The target is a bacterial transferase hexapeptide repeat protein from Eubacteriales.

Target sequence: MFFVHRVLINARRIVITAYYRFVYRDRFVYGQHFKFRGNFKLYIEPTGRVEFGDNCFVNNYFSATSIKKIKIGNDCIFGEGVKIYDHNHKYSEKNAGISIHSQGFTSKEVSIGNNCWIASNVTILAGVHIGDNCVIGANCLIYKDVPAGSVIKHKEELMGGIQ

Starting nanobody, numbered sequentially along the chain: DVQLQESGGGSVQAGGSLTLSCTASGLDFKPTLMGWYRQAPGKERELIATIFTGDKISYKDSVQGRFIITRDNTGDNTKSTVTLQMNRLKPEDTAVYYCNTENLWTGKETWGQGTRVTVSS

Here is the predicted structure of the unmutated complex.
Amino acid sequence: MFFVHRVLINARRIVITAYYRFVYRDRFVYGQHFKFRGNFKLYIEPTGRVEFGDNCFVNNYFSATSIKKIKIGNDCIFGEGVKIYDHNHKYSEKNAGISIHSQGFTSKEVSIGNNCWIASNVTILAGVHIGDNCVIGANCLIYKDVPAGSVIKHKEELMGGIQ
Amino acid sequence: DVQLQESGGGSVQAGGSLTLSCTASGLDFKPTLMGWYRQAPGKERELIATIFTGDKISYKDSVQGRFIITRDNTGDNTKSTVTLQMNRLKPEDTAVYYCNTENLWTGKETWGQGTRVTVSS
């Protein structure tokens, strides 16, 4: 039972990898021993690029959308539901009355160094640079650079609570 | 389920030192982030130190350079002990200190019962 299930998981990964390599070509690059589980989603615009280094593991429901560049180093581990974006929709007062979707994007590269653990449900926003050897705790929203060797934990703040 | 046993704490004069200890059992080889929070009277609980491995550590600025967190995994990796060495203690360090674990796959946290530290001026 477990052997057949593991074989099917590996076969699916190989097929999905081949599909993304065919569609995205040199815009999707990965190193040796790159592995991912189910629902691995890449959305790479013609101007975008997503790179993974060696020995990276990506758990279920990973999503990366790139119009500039997302670069991930070696030996990184991603929990379930991690999302990475290297862009945001534009909105300005000059364009008031025009749909936000029609106003285009701002973009800045995202980088993650080597030997990082990005825990479950982490979202990484445009322009963020995460150094080597970081641990990003579950449910974090990362919108600023993270120095190498950092451990970041999520903090909830409940507004309007009862005393 | 993860179980936490805290020890240490007590009263000390300003400038003194204390060591807090926390042993987590039931980790089941899961990647676990461990750390210490504190809550002073009338204030929100704040994260002061976290550790994943010996070289993956973060401190709150107010304790950087005074507090030292270390972690030792014992036995067959089903237990971990985290130690917080608190040096050059100040009255504003007076608080209840809580050990915390976070499972990095699920985000599930476990909290210790709290250990009181009192620093007299």

Every structure and outcome here came from a predictive model, and binding was never measured.

The first mutant was P31->A/L33->V, in the binder's CDR1. P31 had rested against the target's W117, and L33 against its V151 and K153. This was predicted to weaken binding relative to the starting design. The model could not place the mutant reliably. Valine's shorter reach may have loosened the packing, but either mutation could have been responsible.

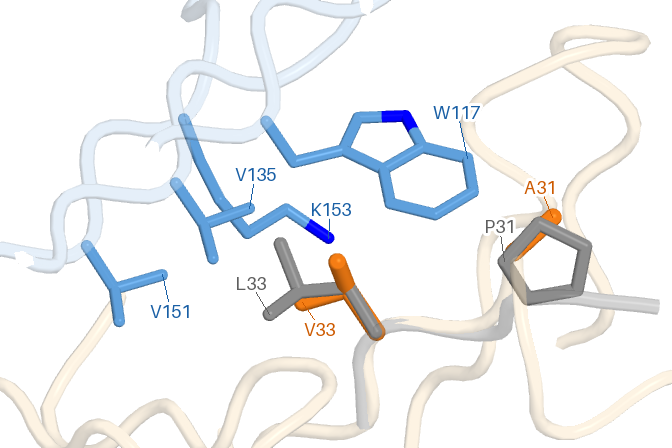
L33->V and P31->A overlaid on the earlier pose near target W117, V135, V151 and K153, with old side chains gray, new ones orange and target residues blue. Each close-up shows one of several predicted models, with close polar atoms joined by dashes; some don't hold up in repeat predictions, and the text doesn't count them.

S58->T/W105->F altered CDR2 and CDR3. S58 had touched the target's V151 and hydrogen-bonded to its backbone. W105 had lain across target F57, N59, I77, G79 and W117, with a backbone hydrogen bond to S120. By the model, the mutant was less likely to bind, and its pose was uncertain. Phenylalanine may cover too little of that broad patch, or threonine's extra methyl may crowd V151.

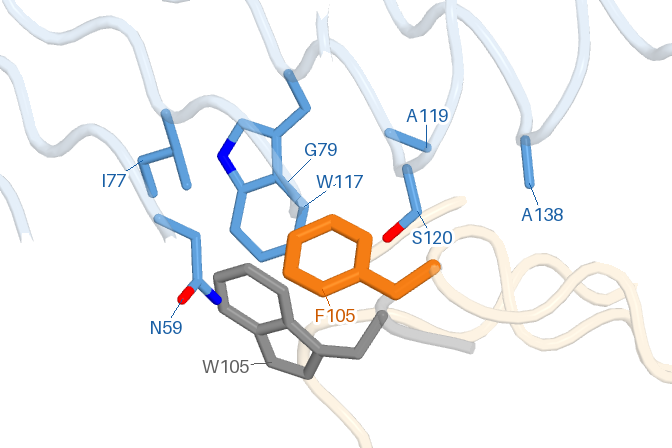
W105->F near target N59, I77, G79, W117 and S120.

P31->T/D55->N/W105->F changed two binder residues that met the target's W117, along with D55 in CDR2, which grazed target G149. Predicted binding weakened, and no dependable pose emerged. The recurrence of W105->F cast suspicion on the smaller ring without isolating its effect.

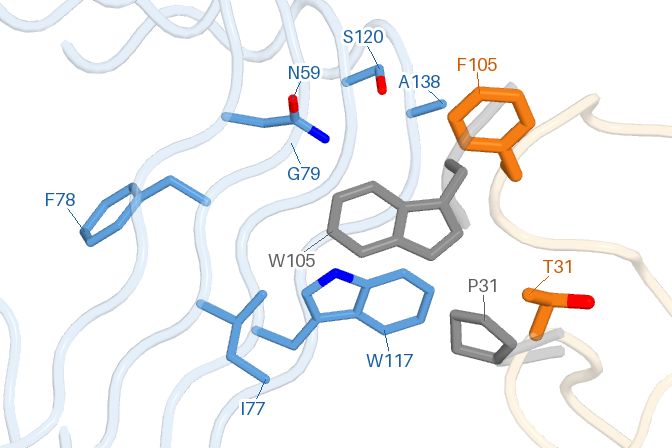
W105->F and P31->T near target N59, I77, W117 and S120.

T106->Q lengthened a CDR3 residue that only brushed the target's S120. The model judged this mutant less likely to bind and gave it no clear placement. So faint an original contact did not explain the loss; threonine may help shape the loop carrying W105.

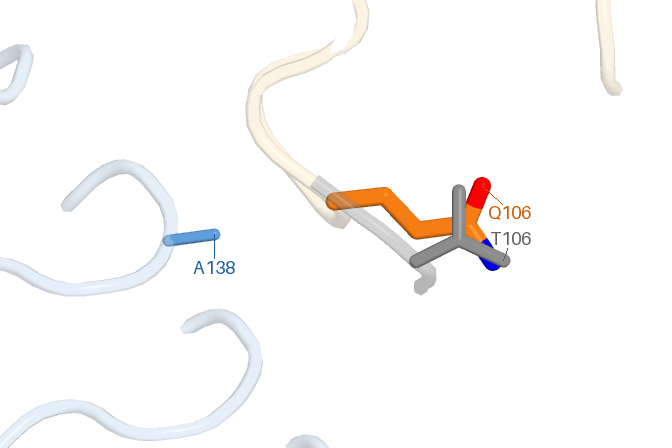
T106->Q near target A138.

In L33->K/T50->V/T106->V, the binder's L33 had packed against target V151 and K153, T50 in CDR2 against V151, and T106 had skimmed S120. The combination was predicted to weaken binding, leaving the complex poorly defined. A lysine beside the target's K153 could repel it, though the two valines might also have contributed.

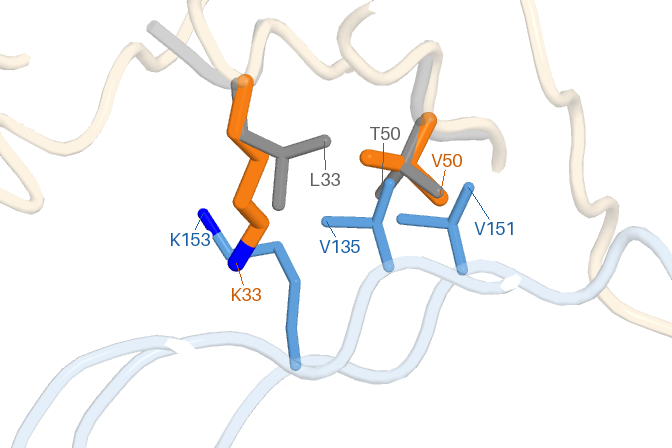
L33->K and T50->V overlaid on the earlier pose near target V135, V151 and K153.

P31->Y/K56->N/E102->V reached all three CDRs. P31 had contacted the target's W117, and K56 its N133 and V135. E102 had formed a salt bridge with target K153 and a hydrogen bond to the A138 backbone. Binding became less likely, by the model, and the contacts could not be read with confidence. Valine can make neither of glutamate's polar interactions, one plausible cost among several.

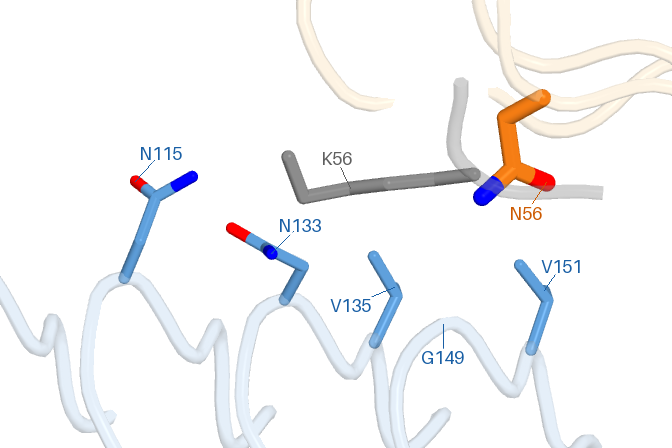
K56->N near target N115, N133 and V135.

P31->T/S58->N replaced the proline against the target's W117 and the serine bonded to its V151 backbone. The prediction was weaker binding, with no settled pose, so the starting design remained the current lead. Asparagine may hold its polar group too far out to reproduce serine's bond, although the threonine could also have mattered.

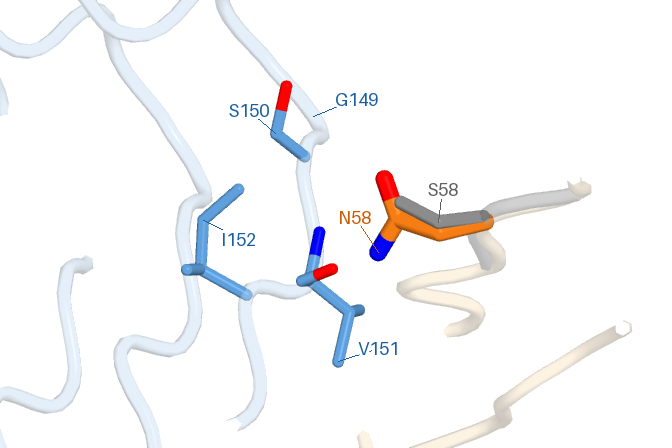
S58->N overlaid on the earlier pose near target G149, S150, V151 and I152.

T53->D/G54->P/D55->R rewrote a stretch of CDR2. T53 and G54 had made no lasting contact with the target, and D55 had grazed its G149. These mutations were predicted to strengthen binding, and all three were carried forward in the current lead. D53 and P54 still made no steady contact, while R55 lightly touched target N115, N133 and G149. Next door, the binder's K56 gained packing against target N115 and C134, and its I57 formed a backbone-to-backbone hydrogen bond with G149. The new turn may have seated these neighbors better, but no single mutation could be credited.

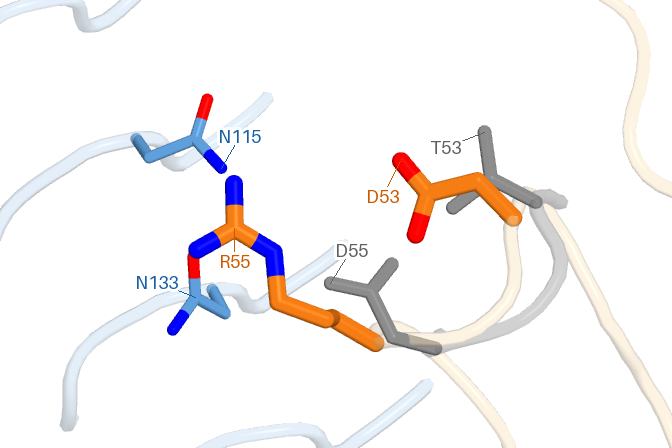
D55->R and T53->D with target N115 and N133.

P31->A was then tried alone on the current lead, at the CDR1 position facing the target's W117. By the model, this mutant was far more likely to bind, and it became the current lead. A31 still packed against W117, while the binder's E44 lost a salt bridge to target K155 and its K56 lost the C134 contact. These changes did not explain the gain; alanine may have relaxed the loop while remaining compact. Its earlier showing alongside L33->V could have reflected that partner or the older CDR2.

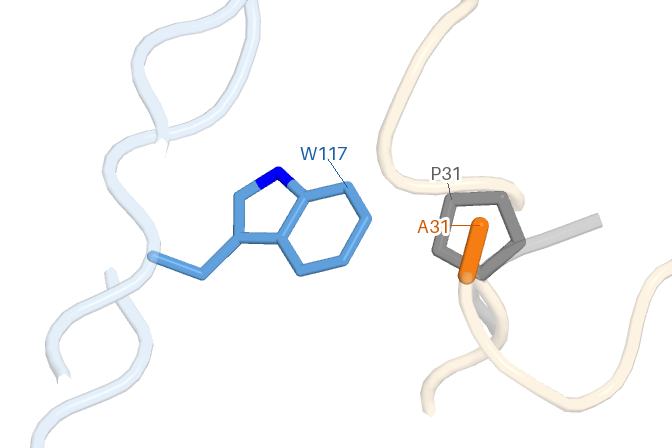
P31->A beside target W117.

L33->Y put an aromatic ring where the binder's leucine now nestled against target V135, V151 and K153. Predicted binding fell sharply, and the model found no convincing pose. Together with the valine and lysine mutants, this suggested a site suited to a medium-sized aliphatic side chain.

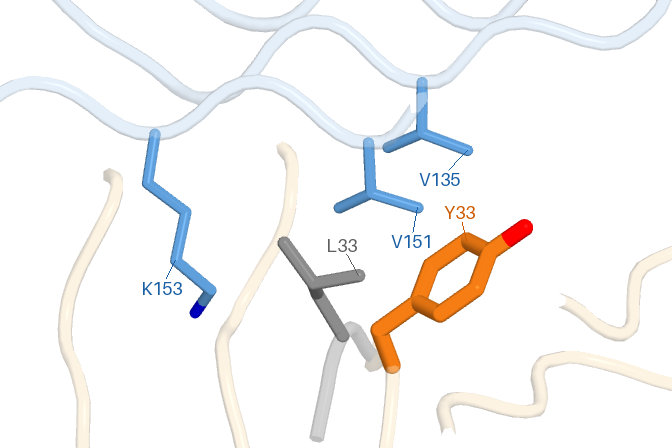
L33->Y near target V135, V151 and K153.

L104->W enlarged the CDR3 residue lying against the target's W117, A119 and V135. The mutant was much less likely to bind, by the model, and its placement was unreliable. Tryptophan was probably too bulky for the hydrophobic space that leucine filled.

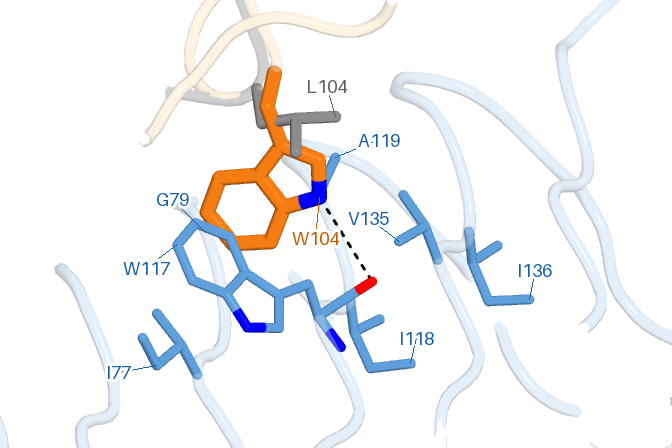
L104->W near target W117, A119 and V135.

N100->K replaced a CDR3 asparagine that hydrogen-bonded to the target's K153. It was predicted to weaken binding greatly, and no trustworthy complex resulted. Lysine cannot accept that hydrogen bond, and it likely brought one positive charge up against another.

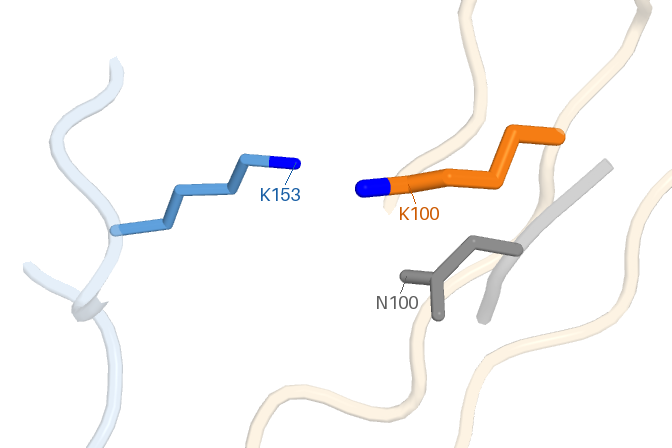
N100->K near target K153.

F29->A/K30->R changed the edge of CDR1, where F29 had no steady target contact and K30 just reached the target's W117. The model rated the mutant more likely to bind, so both mutations joined the current lead. A29 remained out of contact, and R30 touched W117 as faintly as lysine had. The contacts offered no explanation, though an effect on loop shape was possible.

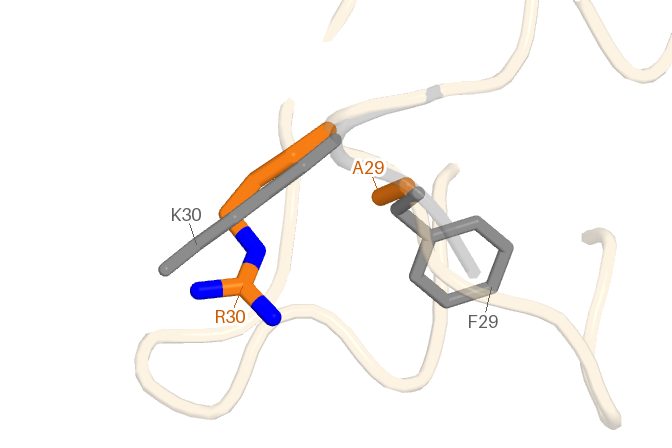
K30->R and F29->A, with no target residue near enough to be drawn.

K56->R/S58->G/E102->F altered three contacting residues. The binder's K56 had lain along target N115, N133 and V135, S58 had bonded to the V151 backbone, and E102 had engaged K153 and A138. A steep drop in binding was predicted, with the pose left in doubt. Glycine removed serine's hydroxyl and phenylalanine removed glutamate's charge, and either loss might have been enough.

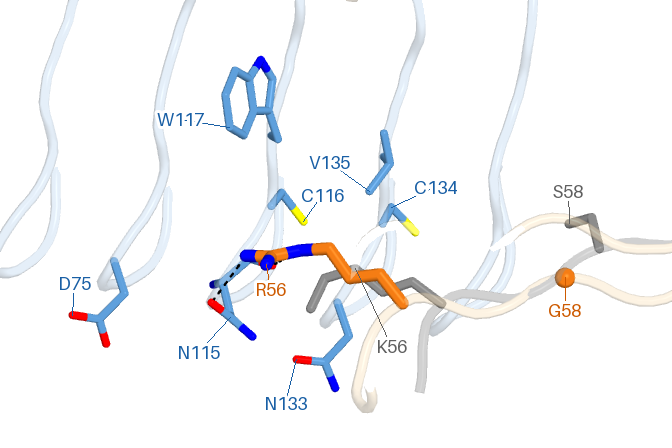
K56->R and S58->G near target N115, N133, C134 and V135.

R55->Y/S58->Y/W105->L replaced the binder's arginine skimming target N115, N133 and G149, its serine at V151, and its tryptophan spanning F57, N59, I77 and W117. This mutant was far less likely to bind, according to the model, which could not position it with confidence. Tyrosine may have crowded V151 and leucine may have underfilled the tryptophan's site, but the effects were inseparable.

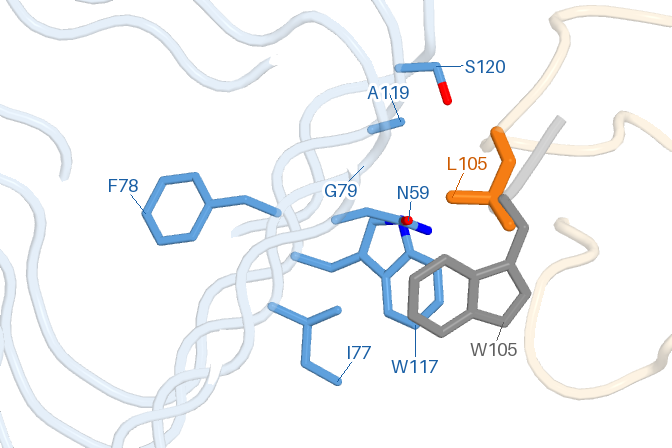
W105->L near target N59, I77, W117 and S120.

The best design overall carried F29->A/K30->R/P31->A/T53->D/G54->P/D55->R. It was predicted to bind far more strongly than the starting nanobody, with a confidently modelled interface.

Final sequence: DVQLQESGGGSVQAGGSLTLSCTASGLDARATLMGWYRQAPGKERELIATIFDPRKISYKDSVQGRFIITRDNTGDNTKSTVTLQMNRLKPEDTAVYYCNTENLWTGKETWGQGTRVTVSS

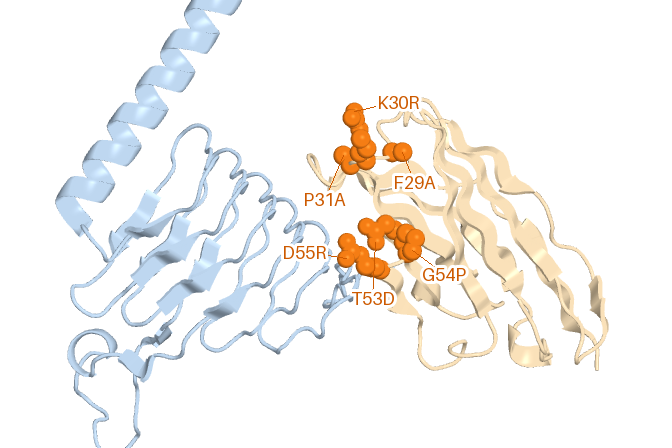
The final complex, with the target pale blue, the binder pale orange and side chains differing from the start as orange spheres.

Against this target, the predictions favored close hydrophobic packing around its W117, V135 and V151. The binder supplied this with a small alanine at 31, leucines at 33 and 104, T50, F52 and the broad ring of W105. Larger aromatics at 33 or 104 were strongly disfavored. Every mutant that shrank W105 also fared worse, although each carried other mutations.

The target's K153 was best met by hydrogen-bond acceptors and acids, namely the binder's Y37, N100, E102 and E109, and a positive charge at 100 was one to avoid. In CDR2, the predictions favored keeping the long K56 against target N115, N133 and V135, the I57 backbone paired with G149, and the small S58 bonded to V151, though 56 and 58 were never changed alone. The predicted gains came from the loop edges at binder positions 29 to 31 and 53 to 55, with the central contacts preserved. Even so, a light contact did not guarantee freedom to mutate, since the model preferred threonine to glutamine at binder position 106.